# A nanobody against a YXWGXW repeat protein

The target was a YXWGXW repeat-containing protein from Acidipila sp. EB88.

Target sequence: MRRATLLLLLGSMMPVLSAGAQYVHVQPPPPVVERPRPAPGRGYVWIPGYQRWDGNRFIWAPGKWAIAPRPRAVWMPGHWDRSPNGWRWVAGGWRG

Starting nanobody and initial template, numbered sequentially rather than by an antibody scheme: EVQLVESGGGLVQAGGSLRLSCVASGINANLNYAAWYRQPPGNERDWVATIVEDDTRYADSVKGRFTVSRDNAKNTLYLQMNSLEPEDTATYYCWDLRRGIWGQGTLVTVSS

Modelled complex:
Amino acid sequence: MRRATLLLLLGSMMPVLSAGAQYVHVQPPPPVVERPRPAPGRGYVWIPGYQRWDGNRFIWAPGKWAIAPRPRAVWMPGHWDRSPNGWRWVAGGWRG
Amino acid sequence: EVQLVESGGGLVQAGGSLRLSCVASGINANLNYAAWYRQPPGNERDWVATIVEDDTRYADSVKGRFTVSRDNAKNTLYLQMNSLEPEDTATYYCWDLRRGIWGQGTLVTVSS
């Protein structure tokens, strides 16, 4: 098996093993222009789509409406971060 | 319809500074959810920086050198670029995250 690893929230004495951050050596395309339909209701925040690497190519993962987990939460999108080693995905998350 | 227009690009020597502007116009225009991308010659657009309301995130290659800010009264997003290097040469684009629209870009050339 590959070095895929169960991530355990065991603080003090156990090693934290993670699925390794992977560098992609193909430049990601830019985000696709999306035209979100209106929000389904109050409390929804748009989560933009992103270019997802499937191991062989980039595939567009479409955006979606999601209920914010808190009244002031906003979504910080993920991004492909360019480095000398290639591109790595920096995951998005709720802020606020 | 909202439109984005970037400006402030030009030729600058390495080590120099430049401030880019992106003005949003149109009904209900705002830049509360916006990003800067750049397209080096012969490449695709690369992410530079994002602002979501008051939170910011930067590409590693520009952290500490570039700062994004917004003036809501002017519907303008700024990118302050310091300590410029030739690798920063690109066309810089403003991106509206909520409406999914690009500006037309402004060219920055950093000479050695």

All structures and binding effects were computed, not measured.

## 1. R57K/R99N

In the binder's CDR2, Arg57 packed against target Met76 and hydrogen-bonded to the Ala91 backbone, close to the like-charged Arg95. Binder Arg99, in CDR3, grazed target Glu34. With R57K/R99N, affinity was predicted to fall sharply. No reliable pose emerged, leaving the cause open, although lysine keeps arginine's charge without its broad hydrogen-bonding head.

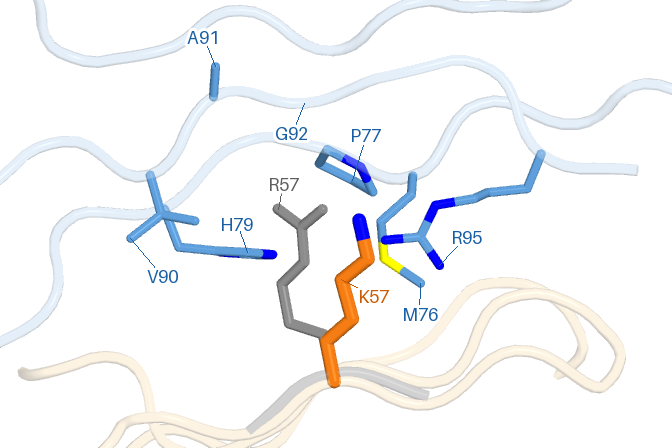
R57K on the template's pose near target Met76, Ala91 and Arg95, with the old side chain gray, the new orange and target residues blue. Only one of the repeated predictions is pictured each time, with dashes for its possible hydrogen bonds; the description keeps to bonds found in a majority of the models.

## 2. T50N/G100D

Binder Thr50, in CDR2, lay against target Met76, Pro77 and His79, hydrogen-bonding to the histidine. CDR3's Gly100 skirted target Val33 and Glu34. The T50N/G100D binder was predicted to underperform the template badly, and could not be placed reliably. Asparagine may have fitted threonine's niche poorly, or the aspartate may have repelled target Glu34.

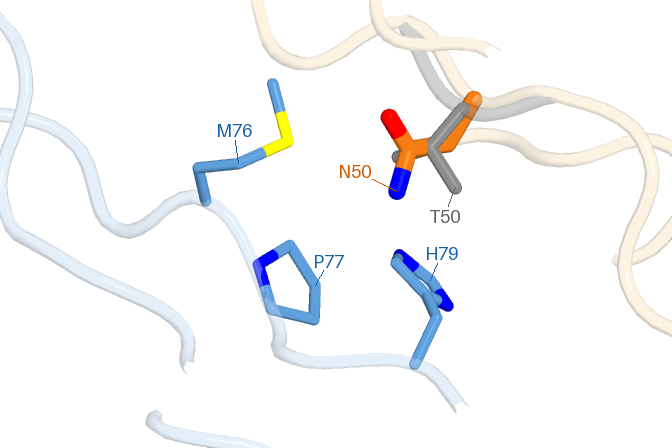
T50N on the template's pose, with target Met76, Pro77 and His79.

## 3. Y33A/R98M

Tyr33, in the binder's CDR1, rested on target Val74, while CDR3's Arg98 brushed target Pro36, Trp46 and Trp65. Judged against the template, the Y33A/R98M variant's modelled hold was far looser. Its pose was uncertain. Removing the tyrosine ring might have left a gap, but the two changes could not be separated.

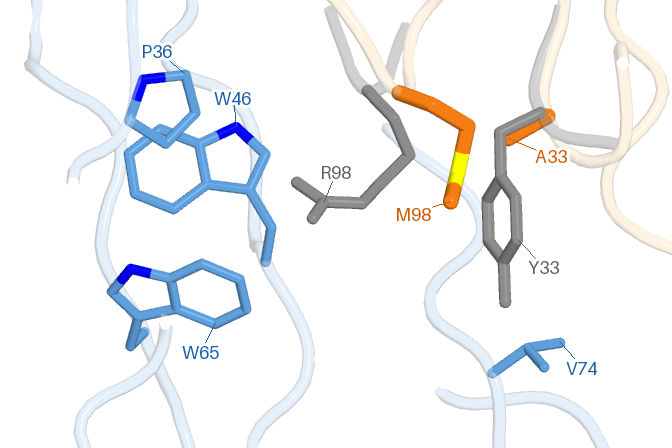
Y33A/R98M on the template's pose, with target Pro36, Trp46, Trp65 and Val74.

## 4. E53D/R57K

Binder Glu53, in CDR2, packed on target Val74, and Arg57 met target Met76 and Ala91. After E53D/R57K, predicted binding deteriorated greatly, with no dependable pose. A second collapse involving Lys57 cast suspicion on that residue, though it was never tested alone.

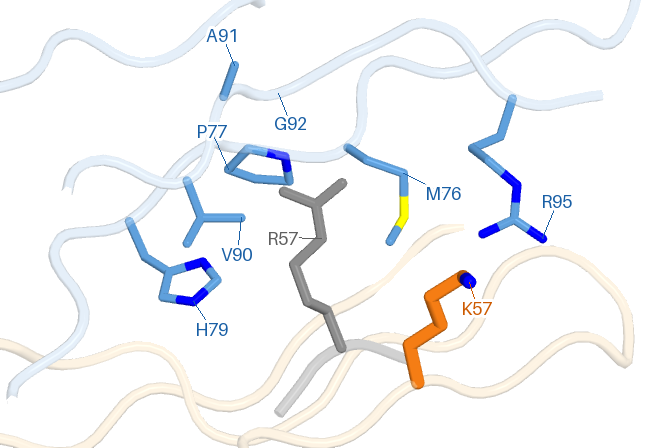
R57K among target Met76, His79, Ala91 and Arg95.

## 5. Y33W/A59S

Binder Tyr33 leaned on target Val74, and Ala59, in CDR2, made slight contact with target Asp81. The computed binding outlook for Y33W/A59S was negative. Ser59 gained a hydrogen bond to target Asp81, but Trp33 only grazed Val74. The larger ring perhaps fitted less well, at a cost the new bond did not repay.

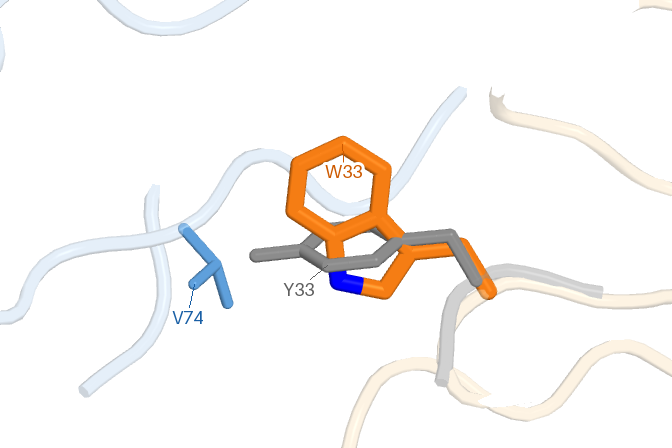
Y33W beside target Val74.

## 6. E53T/G100M

Binder Glu53 lay on target Val74, while Gly100, lacking a side chain, hardly reached target Val33 and Glu34. Once E53T/G100M was introduced, binding was expected to increase, and this design became the template.

Thr53 made only light contact with target Val74, but Met100 spread across target Glu34, Pro36, Pro48 and Trp60. Methionine's flexible, nonpolar chain suits proline and tryptophan rings, so this added packing was the likelier source of the gain.

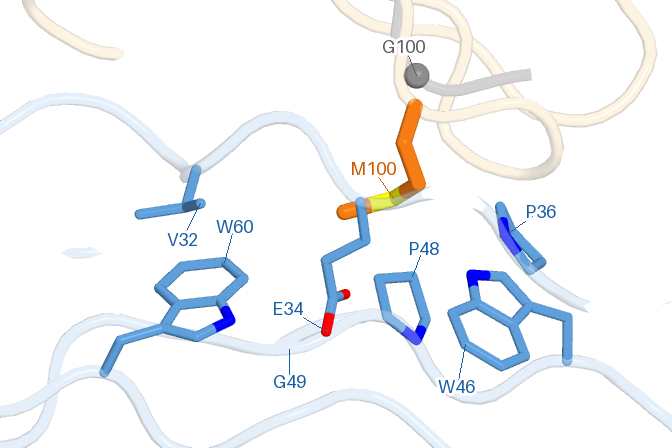
G100M among target Glu34, Pro36, Pro48 and Trp60.

## 7. R57E/M100G

Binder Arg57 now touched target Met76 and His79 and bonded to the Ala91 backbone, still near Arg95. Met100 covered the target's proline and tryptophan patch. With R57E/M100G, predicted affinity fell steeply.

Glu57 formed a salt bridge with target Arg95 and kept Met76, but lost the backbone bond. Gly100 vacated the patch, and the binder's framework lost contacts with target Pro30 and Trp87. Pairing the charges apparently could not offset these losses.

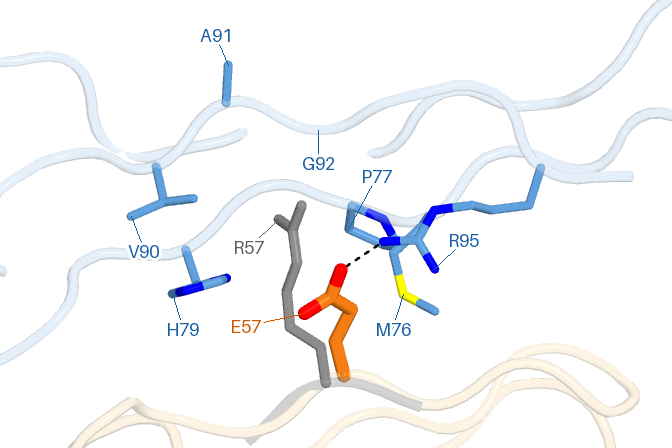
R57E near target Met76, Ala91 and Arg95.

## 8. D55F/L97F

Binder Asp55, in CDR2, formed a salt bridge with target Arg95, and CDR3's Leu97 sat against target Pro48 and Pro77. The D55F/L97F binder was predicted to outperform the template and replaced it, carrying E53T/G100M forward too.

Phe55 exchanged the salt bridge for packing on target Val74, Arg95 and Gly96, while Phe97 kept both prolines. Binder Arg57 also reached target Val90, although Arg45 left target Pro30. Aromatic faces pack well against both arginine and proline, so either phenylalanine could have helped.

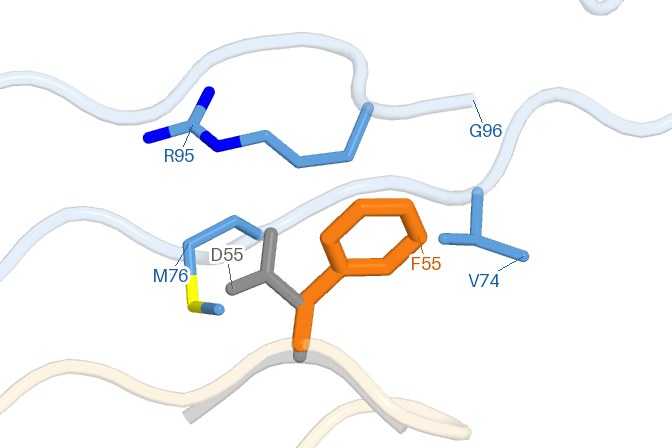
D55F with target Val74, Met76, Arg95 and Gly96.

## 9. F55P/R57A

Binder Phe55 covered target Val74, Arg95 and Gly96, while Arg57 engaged target Met76, Val90 and Ala91. Against the template, the F55P/R57A variant's predicted hold was much looser. Both smaller residues scarcely reached the target, and binder Trp47 and Thr50 lost their hydrogen bonds to target His79. Shrinking both side chains seemingly unsettled neighbouring contacts too.

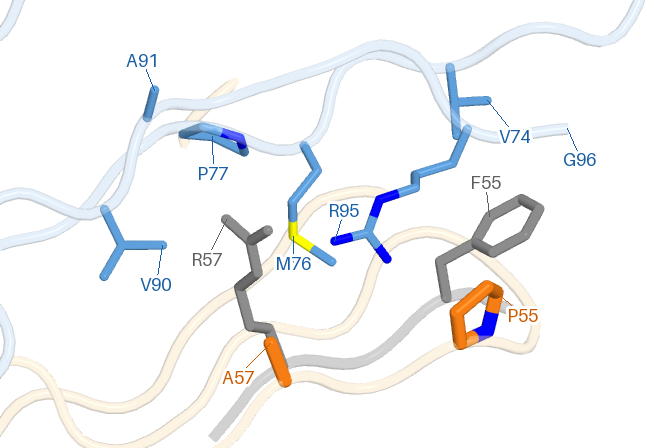
F55P/R57A near target Val74, Met76, Val90 and Arg95.

## 10. T53N/F97M

Binder Thr53 by now packed on target Val74, and Phe97 spanned target Pro48 and Pro77. Modelled binding deteriorated after T53N/F97M. Asn53 only skimmed the valine, Met97 lost target Pro48, and binder Met100 lost a contact it had acquired with target Trp46. Binder Tyr33 gained target Pro48 and hydrogen bonds to the Trp46 and Trp75 backbones, yet these apparently did not replace the lost packing.

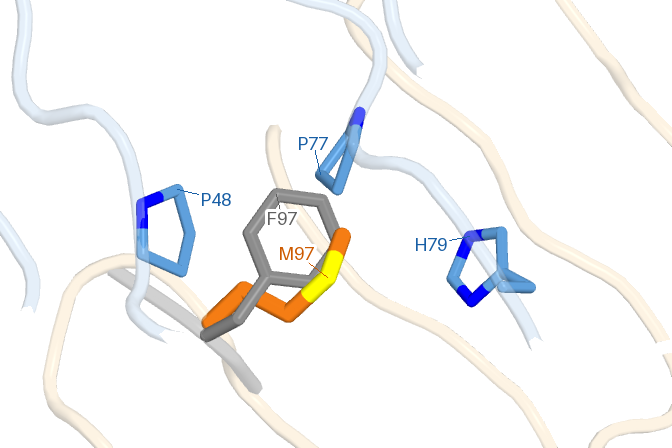
F97M with target Pro48, Pro77 and His79.

## 11. F55H/T56Y

Binder Phe55 lay across target Val74, Arg95 and Gly96, while its neighbour Thr56 grazed target Met76. The predicted binding outlook for F55H/T56Y was roughly neutral, and the template stayed. His55 packed only on target Arg95, and Tyr56 remained peripheral. A flat ring against that arginine may have been sufficient.

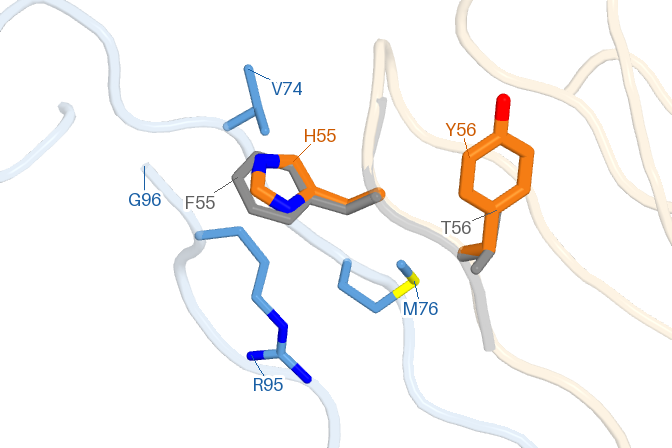
F55H/T56Y near target Val74, Met76, Arg95 and Gly96.

## 12. T53L/R57I

Binder Thr53 contacted target Val74, and Arg57 contacted target Met76, Val90 and the Ala91 backbone. With T53L/R57I in place, binding was expected to stay about level, so the template was retained.

Leu53 kept target Val74, while Ile57 kept only Met76. The backbone hydrogen bond was thus dispensable in this pairing. Nonpolar packing and the removal of a positive charge near target Arg95 may have compensated.

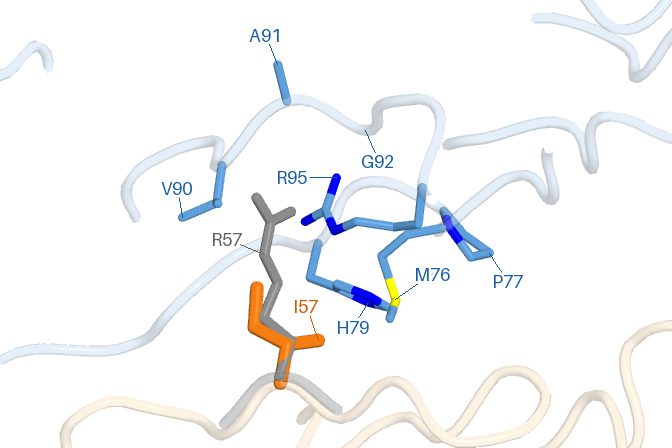
R57I among target Met76, Val90, Ala91 and Arg95.

## 13. T50I/F97M

Binder Thr50 packed on target Met76 and His79 and hydrogen-bonded to the latter, while Phe97 bridged target Pro48 and Pro77. With T50I/F97M, affinity was predicted to drop heavily.

Ile50 packed on target Met76 and Pro77 but had no hydroxyl for His79, and Met97 again lost Pro48. Binder Trp47 also lost its bond to target His79, Asp46 its bond to target Gln27, and Arg57 shifted from target Met76 to His79. The fall exceeded that of design 10, which shared F97M, pointing tentatively to Ile50.

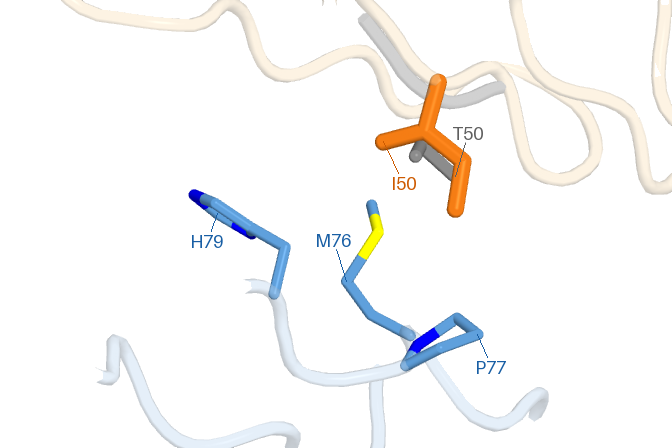
T50I with target Met76, Pro77 and His79.

## 14. T56F/F97Y

Binder Thr56 lay at the edge of target Met76, and Phe97 rested on target Pro48 and Pro77. The T56F/F97Y binder was predicted to underperform the template. Both new residues kept much the same contacts, while binder Met100 lost target Trp46 and Arg45 regained target Pro30. These small shifts did not clearly explain the decline.

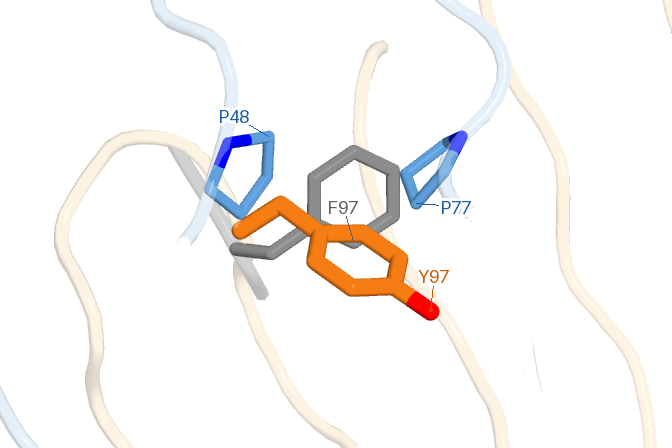
F97Y against target Pro48 and Pro77.

## 15. T53I/F55Y

Binder Thr53 and Phe55 shared target Val74, with the phenylalanine also covering Arg95 and Gly96. Judged against the template, the T53I/F55Y variant's computed hold was neither clearly firmer nor looser, and it was not adopted. Ile53 barely met the valine. Tyr55 packed on target Val74 and Arg95 and hydrogen-bonded to the Gly96 backbone, suggesting that the ring mattered more than the added hydroxyl.

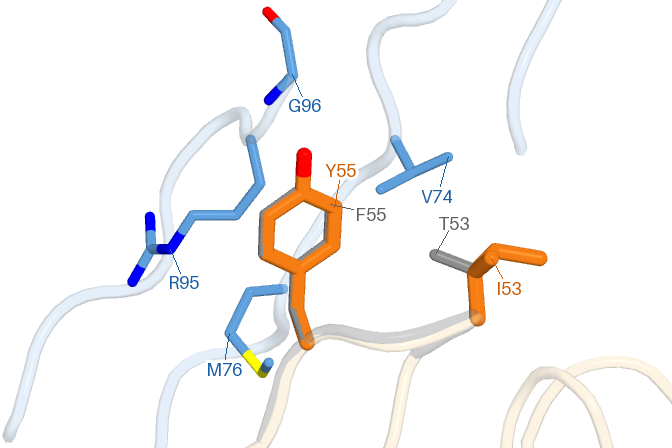
T53I/F55Y near target Val74, Met76, Arg95 and Gly96.

## 16. F55S/R57H

Binder Phe55 packed on target Val74, Arg95 and Gly96, and Arg57 reached target Met76, Val90 and Ala91. Predicted binding deteriorated after F55S/R57H. Ser55 made only glancing contacts, and His57 retained just target Met76. Because Ile57 had been tolerated with that same contact, the missing ring at binder position 55 was the likelier cause.

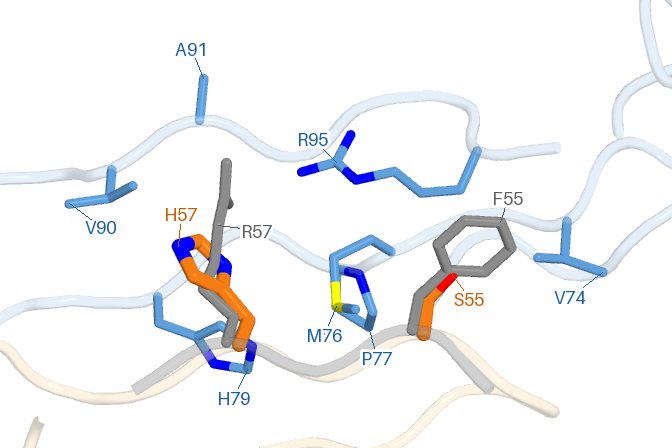
F55S/R57H near target Val74, Met76, Ala91 and Arg95.

## 17. Y33D/A59P

In this template, binder Tyr33 only brushed target Val74, as Ala59 did target Asp81. The modelled binding outlook for Y33D/A59P was strongly negative, and no trustworthy pose emerged. Such light contacts did not account for the loss. Proline may have strained the binder's backbone, or the tyrosine may have supported its loops.

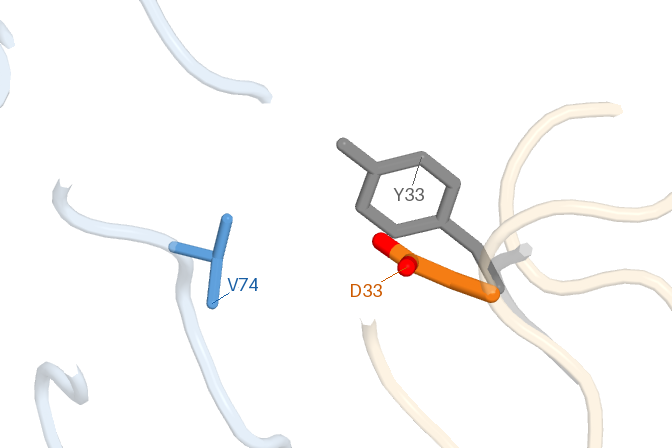
Y33D on the template's pose, beside target Val74.

## What the predictions favored

The best binder was design 8, carrying E53T/D55F/L97F/G100M. It had a confidently modelled interface and was predicted to bind far better than the starting nanobody.

Final sequence: EVQLVESGGGLVQAGGSLRLSCVASGINANLNYAAWYRQPPGNERDWVATIVTDFTRYADSVKGRFTVSRDNAKNTLYLQMNSLEPEDTATYYCWDFRRMIWGQGTLVTVSS

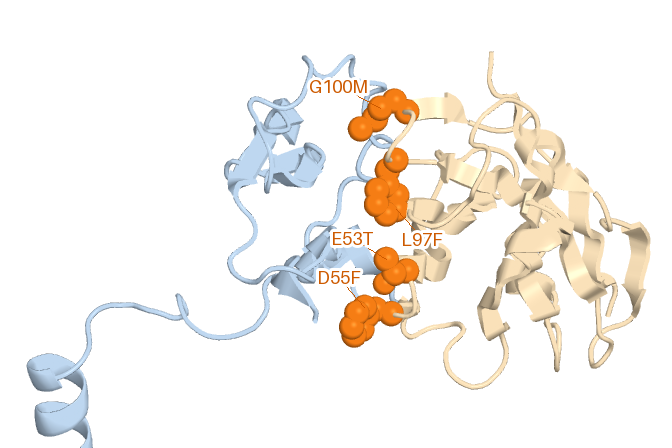
The final complex, with the target pale blue, the binder pale orange and side chains that differ from the start as orange spheres.

The predictions favored broad packing around a preserved polar centre, although paired changes made each residue's role an inference. Binder position 55 suited an aromatic ring against target Arg95, position 97 a phenylalanine across target Pro48 and Pro77, and position 100 a methionine reaching target Glu34 and Trp46. At the centre, binder Thr50 and Trp47 hydrogen-bonded to target His79. Binder position 57 accepted arginine or isoleucine against target Met76, and position 53 accepted threonine, leucine or isoleucine near target Val74.

Untested binder residues supplied much of the remaining interface. Tyr37, Trp95 and Trp102 packed on target Pro31, and Val52 on target Val74, Trp75 and Met76. Binder Glu44 and Asp46 bonded to target Gln27, while Asp46 and Asp60 formed salt bridges with target Arg82 and Arg88, respectively.

The predictions argued against replacing binder Tyr33 or Thr50, and against lysine at 57, small residues at 55, or methionine or tyrosine at 97. They also disfavored giving up packing for a single salt bridge or hydrogen bond.